Interviewer: Two sequences first. The target is a YgjP-like metallopeptidase domain-containing protein from Patulibacter medicamentivorans, perhaps one domain of it: MVPEPGRRRVHRAGDRIAVPADPELRGRALESWYRARARDEARPRLDLAATALGVDVLRLRITDTRSRWGSCSTSGTISLSWRLLLAPPECLDYVVWHEACHLIHAHHGASFWRLLESHRPHWREPAGWLRENGADLHLWLASAG
The binder is a minibinder of 79 residues, which begins as: SEERAARAAAGGPDYARYFENLMVAAKFHALQLLEGAPEAERERIRREVYNYLKKRLPYEDSLKEVLRAVDRVVAEGRQ
Where do the two meet?

Designer: On paper only: every structure and outcome here is computed, and nothing has been tested in an assay. In the model, binder helix 2 does most of the work. Its Val24, Phe28 and Leu31 face a nonpolar patch around the target's Met1, Pro3, Leu30, Trp33 and Tyr34. Its Asp14, Arg17 and Glu20 face the target's charged Arg12, Arg37, Glu41 and Arg45. Tyr15 and Tyr18 meet the target's 86–90 stretch, and helix 3 reaches toward Trp129, Asp136 and Trp140. Each mutant is built on the reference, the best design so far, and replaces it only if it is predicted to be better.

Interviewer: Start with R17A+K27T+L31I, all in helix 2. How does that mutant do?

Designer: Predicted binding is about the same, so the reference stays. Arg17 pairs with the target's Glu41, and Ala17 only grazes it. Thr27 still touches Met1, as Lys27 did. Ile31 keeps marginal contact with Met1 and Arg26 where Leu31 also reached Pro3. Arg17 also sits near the like-charged Arg45, so losing its charge may cost little overall.

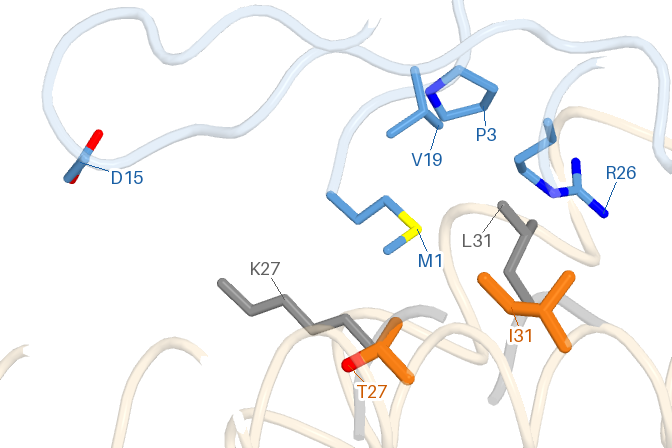
Close-up of L31I and K27T near the target's Met1, Pro3, Asp15, Val19 and Arg26, with old side chains gray, new ones orange and target residues blue. Dashes in these pictures mark polar contacts in a single prediction; only those that persist from model to model count as bonds in the text.

Interviewer: Next is V24L+Q32M+E35R, two mutations in helix 2 and one in the loop after it.

Designer: This mutant is a poorer predicted binder, and the reference is kept. Leu24 holds all of Val24's neighbors, Ile17, Leu30, Trp33 and Tyr34, and adds Met1. The losses are elsewhere. Gln32 gives up its hydrogen bond to Arg26 when it becomes methionine, and Glu35 gives up its salt bridge to the same arginine. Arg35 rests on Pro23 instead. A positive side chain near Arg26 is probably a bad exchange for a negative one, though the three mutations are not separated.

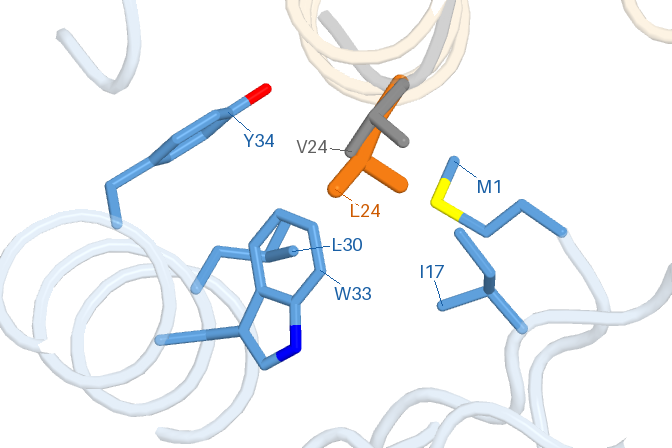
Close-up of V24L beside the target's Met1, Ile17, Leu30, Trp33 and Tyr34.

Interviewer: Y18R+L31V+E48N changes two helix 2 residues and one in helix 3. What happens?

Designer: Predicted binding is far weaker, and the reference does not change. The model cannot place this mutant reliably, so its new contacts can't be read. What is at stake is clearer: Tyr18 covers the target's Leu86, Ala87, Pro88 and Pro89, and Leu31 covers Met1, Pro3 and Arg26. Glu48 does little beyond grazing Trp140. A charged arginine probably suits that mostly nonpolar stretch less well than tyrosine's ring.

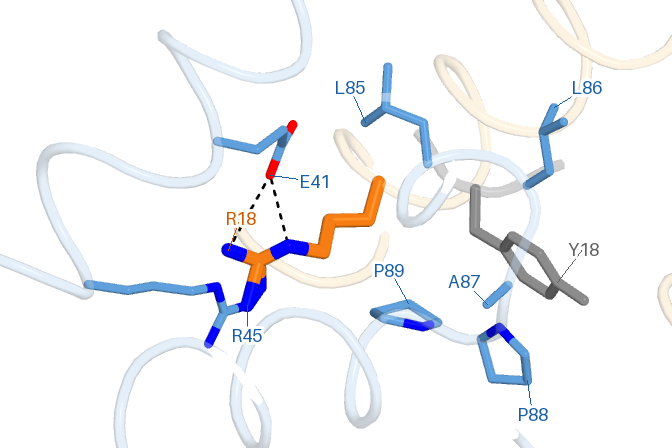
Close-up of Y18R by the target's Glu41, Arg45, Leu85, Leu86, Ala87, Pro88 and Pro89.

Interviewer: And Y18Q+F28H+H29E, all in helix 2?

Designer: It is a far poorer predicted binder, so the reference remains. Again there is no dependable placement. In the reference, Phe28 fills a pocket lined by Met1, Arg26, Gly27, Leu30 and Leu141, while His29 lies against Trp140. The mutant puts more polar side chains at 18 and 28, which is a likely reason for the drop, but the blame can't be divided among the three.

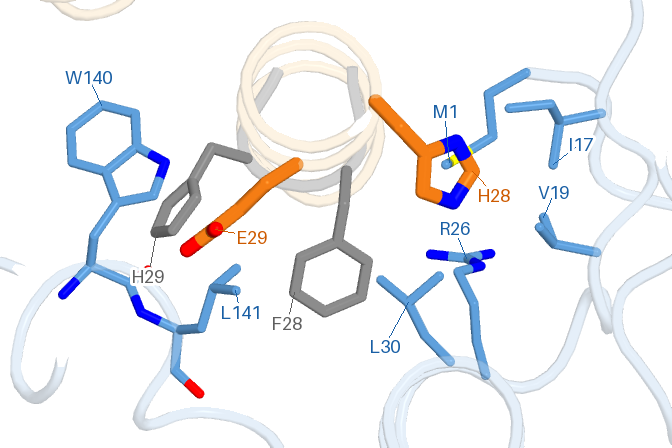
Close-up of F28H and H29E, laid onto the earlier pose, near the target's Met1, Ile17, Val19, Arg26, Leu30, Trp140 and Leu141.

Interviewer: What about R17K+L22Q+A26S, also in helix 2?

Designer: Predicted binding holds level, and the reference stays. Lys17 keeps the salt bridge to Glu41, as expected when one positive side chain replaces another. Gln22 still touches Leu86 and adds a hydrogen bond to its backbone, while Tyr18 loses its own contact with Leu86. Residue 26 only brushes Trp140, as alanine or as serine.

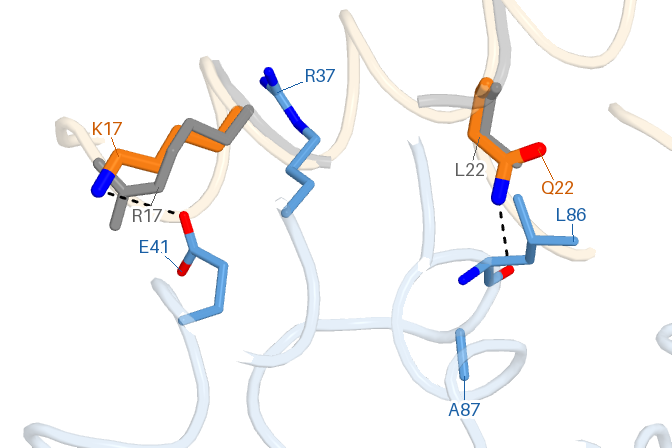
Close-up of R17K and L22Q near the target's Arg37, Glu41, Leu86 and Ala87.

Interviewer: R4H+A26N+Q32F: one mutation in helix 1, two in helix 2.

Designer: The mutant is a far poorer predicted binder and is set aside. It has no reliable pose. Arg4 has no steady target contact in the reference and Ala26 has only a slight one, whereas Gln32 hydrogen-bonds to Arg26. Phenylalanine cannot make that side-chain bond, which may matter, but the contacts don't account for so large a fall.

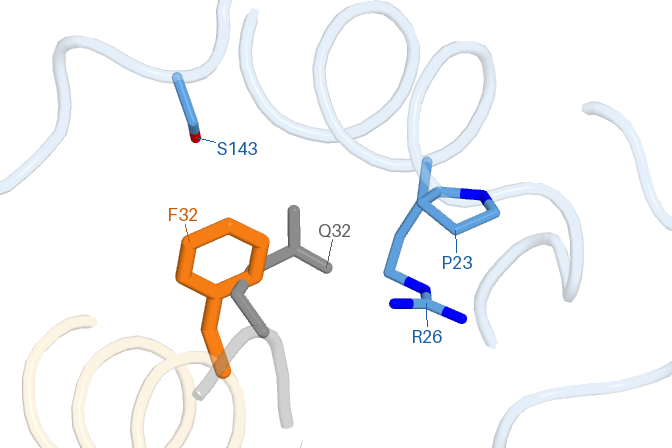
Close-up of Q32F, laid onto the earlier pose, with the target's Pro23, Arg26 and Ser143.

Interviewer: Y18L+F28V+K55D keeps two helix 2 positions nonpolar and reverses a charge in helix 3. Does it hold?

Designer: Predicted binding is much weaker, and the reference stands. No trustworthy pose comes out. Leucine and valine are nonpolar but lack the aromatic rings of Tyr18 and Phe28, so lost ring contact is a plausible cause. Lys55 also pairs with the target's Asp136, and an aspartate there cannot.

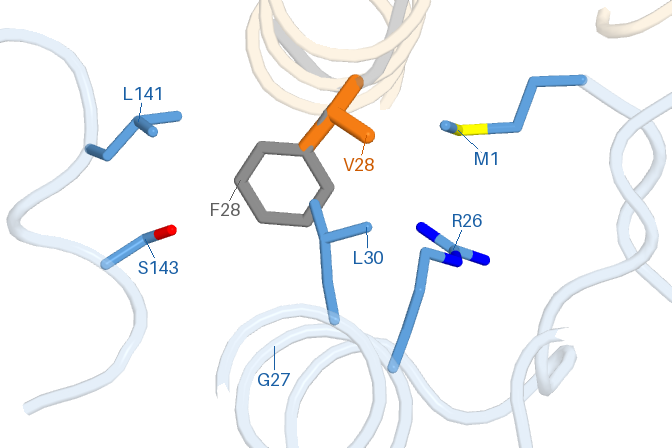
Close-up of F28V, laid onto the earlier pose, with the target's Met1, Arg26, Gly27, Leu30, Leu141 and Ser143.

Interviewer: Then V24Y+H29M+Q32I, again in helix 2.

Designer: This is a poorer predicted binder, and the reference is unchanged. Tyr24 gains a hydrogen bond to Arg12 but no longer touches Leu30 or Tyr34. Met29 stays on Trp140. Ile32 has no steady contact, so the hydrogen bond to Arg26 is gone, as it must be with a side chain that cannot form one. Tyr52 picks up a hydrogen bond to Trp140, which evidently doesn't make up the difference.

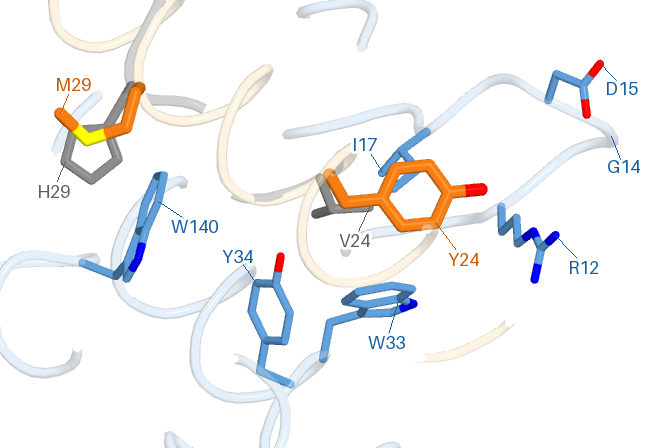
Close-up of V24Y and H29M near the target's Arg12, Gly14, Asp15, Ile17, Trp33, Tyr34 and Trp140.

Interviewer: R4E+F28Y+L31F puts a new ring at 28 and another at 31, plus a charge reversal in helix 1.

Designer: Predicted binding is neither better nor worse, and the reference stays. Tyr28 keeps Met1, Arg26, Leu30 and Leu141, missing only Gly27. Phe31 keeps Met1, Pro3 and Arg26. Residue 4 has no steady contact either way. Tyrosine retains phenylalanine's ring, which probably explains why position 28 tolerates it.

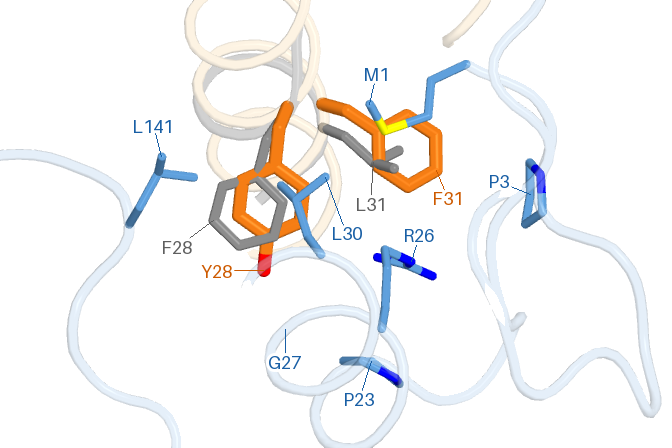
Close-up of F28Y and L31F against the target's Met1, Pro3, Pro23, Arg26, Gly27, Leu30 and Leu141.

Interviewer: E20R+A25F+H29Y, all in helix 2, reverses one charge and adds two rings.

Designer: Predicted binding is on a par with the reference, which is kept. Arg20 loses Glu20's salt bridges to Arg12 and Arg37 and now sits near those like charges, but it pairs with Glu41. Phe25 keeps its backbone hydrogen bond to Tyr34 and spreads over Tyr34, Trp82, Leu86, Trp140 and Leu141. Tyr29 stays on Trp140. The added nonpolar contact may offset the poorer charge match.

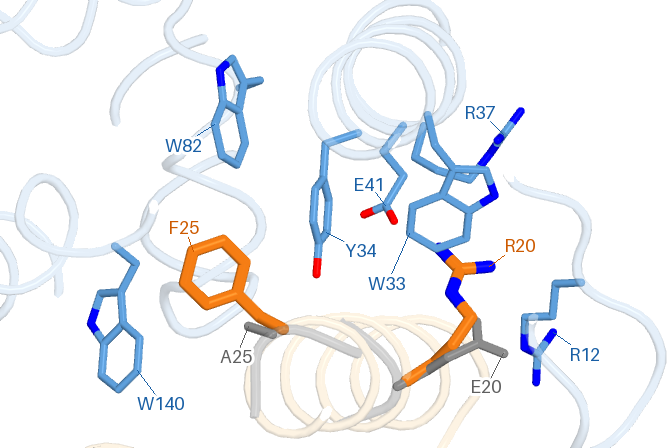
Close-up of A25F and E20R among the target's Arg12, Trp33, Tyr34, Arg37, Glu41, Trp82 and Trp140.

Interviewer: Y15F+E48Y+K55E has one mutation in helix 2 and two in helix 3. What does it do?

Designer: It is a far better predicted binder and becomes the reference, carrying all three mutations. The direct contacts don't explain why. Phe15 stays on Pro89 but loses tyrosine's hydrogen bond to Glu90, Glu55 loses the salt bridge to Asp136, and Tyr48 has no steady contact. The gains lie elsewhere: Asp61's backbone hydrogen-bonds to Trp129, and Leu63 now meets Leu137 and Trp140. That nonpolar contact may help, but no single mutation can be credited.

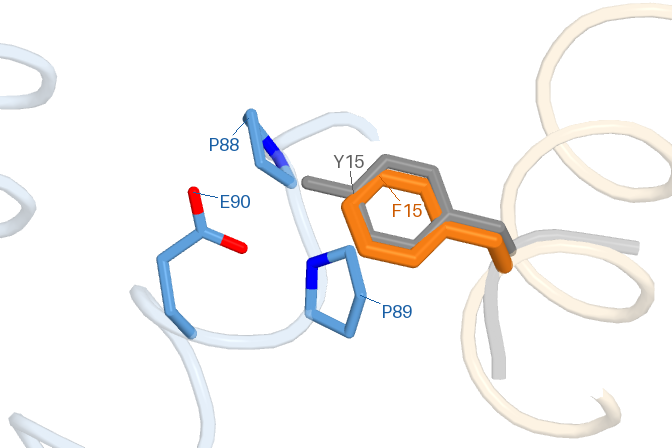
Close-up of Y15F by the target's Pro88, Pro89 and Glu90.

Interviewer: On that new reference, D14E+R17S+D61L changes two helix 2 residues and one loop residue.

Designer: The mutant is a far poorer predicted binder, and the reference stays. Glu14 keeps Asp14's salt bridge to Arg45 and its contact with Pro89. Ser17 hydrogen-bonds to Arg37 and Glu41. Leu61, however, has no steady contact, so the backbone hydrogen bond to Trp129 disappears, and Phe15 comes off Pro89. Those two losses may contribute.

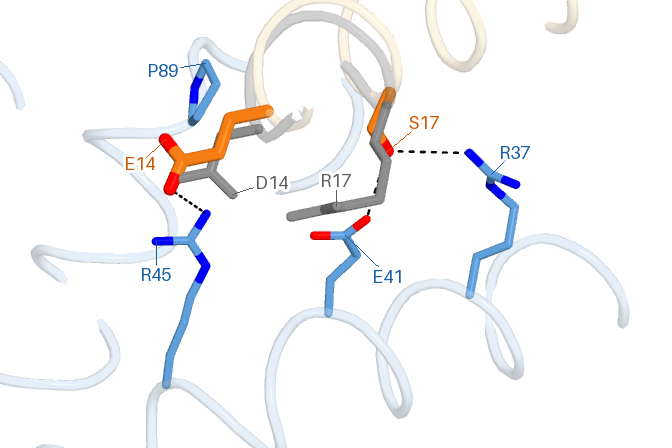
Close-up of D14E and R17S near the target's Arg37, Glu41, Arg45 and Pro89.

Interviewer: R7Y+F15Y+F28P: one in helix 1, two in helix 2.

Designer: Predicted binding is far weaker, and the reference holds. Tyr15 regains its hydrogen bond to Glu90, but Tyr7 only skims that residue, where Arg7 formed a salt bridge. Pro28 keeps Arg26 and Leu30 and loses Met1, Gly27 and Leu141. The whole pose shifts, and Arg17, Glu20 and Leu31 each lose a contact. Proline tends to disrupt helices, which is a likely part of the problem.

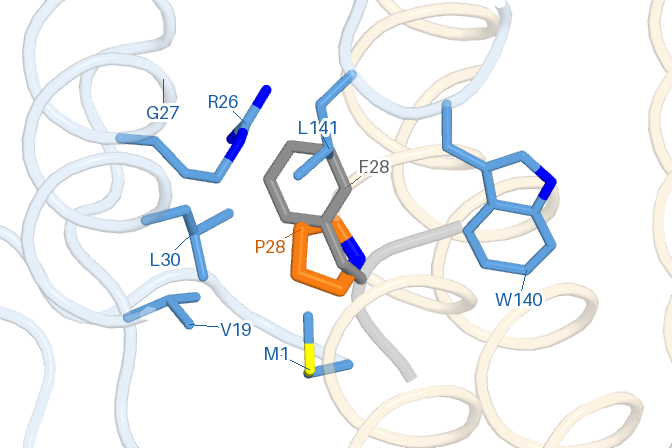
Close-up of F28P near the target's Met1, Val19, Arg26, Gly27, Leu30, Trp140 and Leu141.

Interviewer: K27E+L63E+K64E places three glutamates, one in helix 2 and two in helix 4.

Designer: It is a much poorer predicted binder, so the reference remains. Glu27 still touches Met1 but loses lysine's hydrogen bond to the backbone of Asp15. Glu63 holds Leu137 and exchanges Trp140 for Trp129. Glu64 loses Lys64's contact with Asp136, and the Asp61 backbone bond to Trp129 goes too. Added negative charge near Asp136 is probably unfavorable.

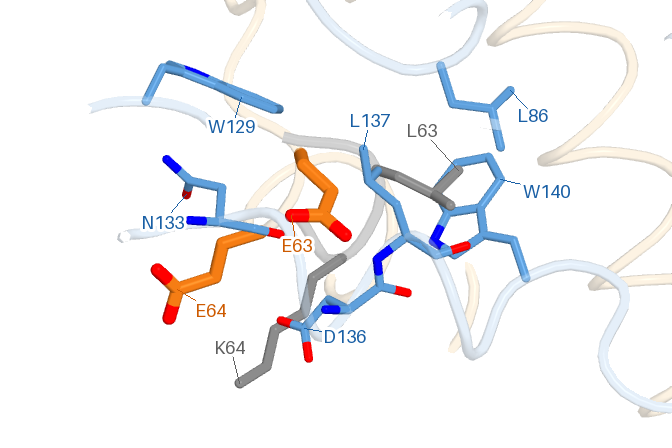
Close-up of L63E and K64E near the target's Leu86, Trp129, Asn133, Asp136, Leu137 and Trp140.

Interviewer: L31M+E35V+L67W touches helix 2, the loop after it and helix 4.

Designer: Predicted binding is far weaker, and the reference is kept. Met31 holds the same three neighbors as Leu31. Val35 cannot form Glu35's salt bridge to Arg26, and Trp67 loses leucine's contact with Trp140. The pose also moves, costing Leu63 its contacts with Leu137 and Trp140. The loss of charge pairing at 35 may matter, but it isn't isolated.

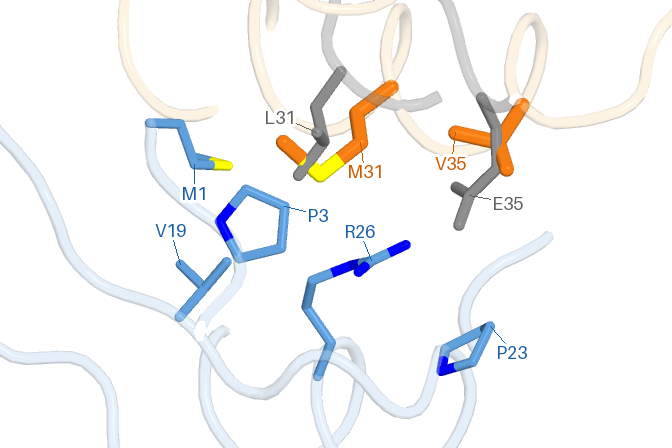
Close-up of L31M and E35V near the target's Met1, Pro3, Val19, Pro23 and Arg26.

Interviewer: F15Y+R46Q+E60L has mutations in helix 2, helix 3 and a loop. And this one?

Designer: This mutant is a better predicted binder and becomes the reference, so Tyr15, Gln46 and Leu60 go forward with Tyr48 and Glu55. Tyr15 recovers the hydrogen bond to Glu90 and stays on Pro89. Gln46 rests on Met1 and hydrogen-bonds to its backbone, where Arg46 only grazed it. Leu60 has no steady contact. The two new hydrogen bonds are a reasonable explanation, though not a proven one.

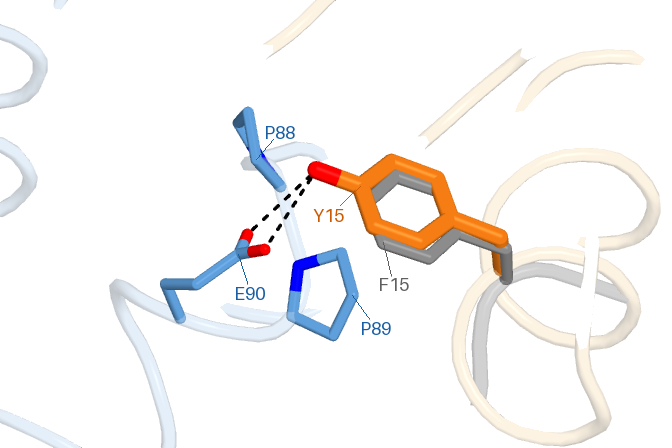
Close-up of F15Y by the target's Pro88, Pro89 and Glu90.

Interviewer: R7Y+N21Y+K27N, then: one in helix 1 and two in helix 2.

Designer: It is a poorer predicted binder, and the reference stays. Tyr21 gains plenty, lying against Trp33, Tyr34, Arg37 and Glu41 and hydrogen-bonding to Glu41. It loses asparagine's hydrogen bonds to Arg37 and to the backbone of Leu85. Tyr7 drops Arg7's salt bridges to Glu90 and Glu125, Glu20 loses its pairing with Arg37, and Asn27 still touches Met1. More contact at 21 may simply not repay the lost charge pairs.

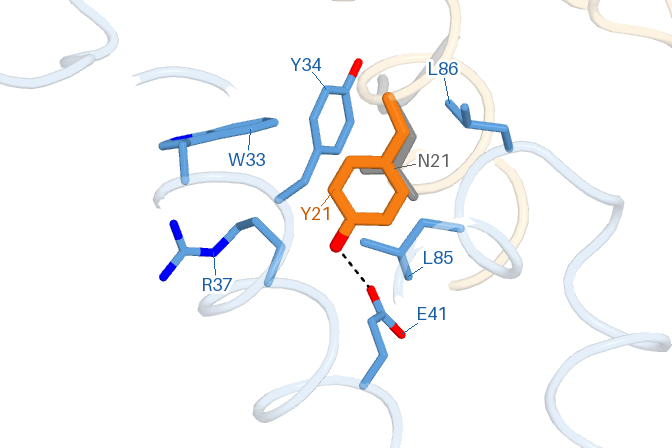
Close-up of N21Y among the target's Trp33, Tyr34, Arg37, Glu41, Leu85 and Leu86.

Interviewer: And E20D+K27Q+N51D, two in helix 2 and one in helix 3?

Designer: Predicted binding stays level, and the reference is unchanged. Asp20 keeps both salt bridges, to Arg12 and Arg37, as its matching charge would suggest. Gln27 remains on Met1, and residue 51 has no steady contact before or after.

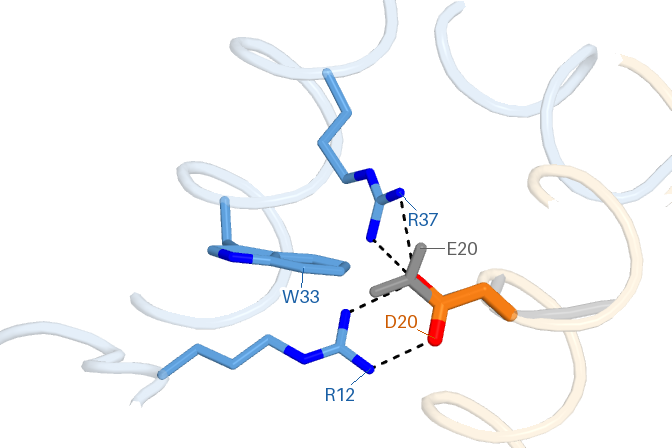
Close-up of E20D near the target's Arg12, Trp33 and Arg37.

Interviewer: Which design is the overall best?

Designer: The reference from F15Y+R46Q+E60L. Against the starting design it carries R46Q+E48Y+K55E+E60L, with Tyr15 back in place, and it is a far better predicted binder: SEERAARAAAGGPDYARYFENLMVAAKFHALQLLEGAPEAERERIQRYVYNYLKERLPYLDSLKEVLRAVDRVVAEGRQ

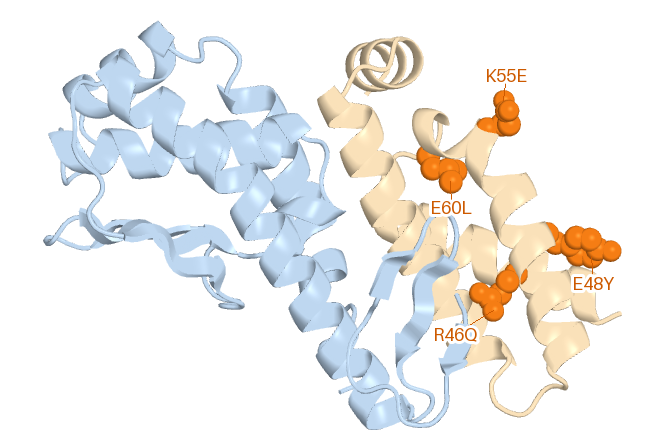
The whole final complex, with the target pale blue, the binder pale orange and the side chains that differ from the start shown as orange spheres.

Interviewer: So what does this target want from a binder?

Designer: The predictions favor a helix with aromatic rings at 18 and 28. Tyr18 covers the target's 86–89 stretch, and every mutant that replaces it does far worse, though always alongside other mutations. At 28, tyrosine is tolerated, while histidine, valine and proline all appear in much weaker mutants. Position 31 wants a nonpolar side chain over Met1 and Pro3; isoleucine and phenylalanine serve about as well as leucine. Val24 is best left alone, with some doubt, because both its replacements came with a change at Gln32.

Around those sits a ring of charge. Keeping Glu35, and probably Gln32, near Arg26 is favored, as is keeping Arg7 near Glu90 and Glu125. Position 17 is more forgiving, since lysine and even alanine hold level. Position 20 accepts aspartate, and arginine too in one combination. At 15 either ring can work, and tyrosine adds the bond to Glu90.

At the far end, Leu63 and Leu67 suit Leu137 and Trp140, and Lys64 suits Asp136. Gln46 looks useful at Met1. What to avoid is polar or charged replacements on the nonpolar patch, proline within helix 2, and extra negative charge at 63 and 64. Most of these mutations were tried in groups, so they are leads to test one at a time.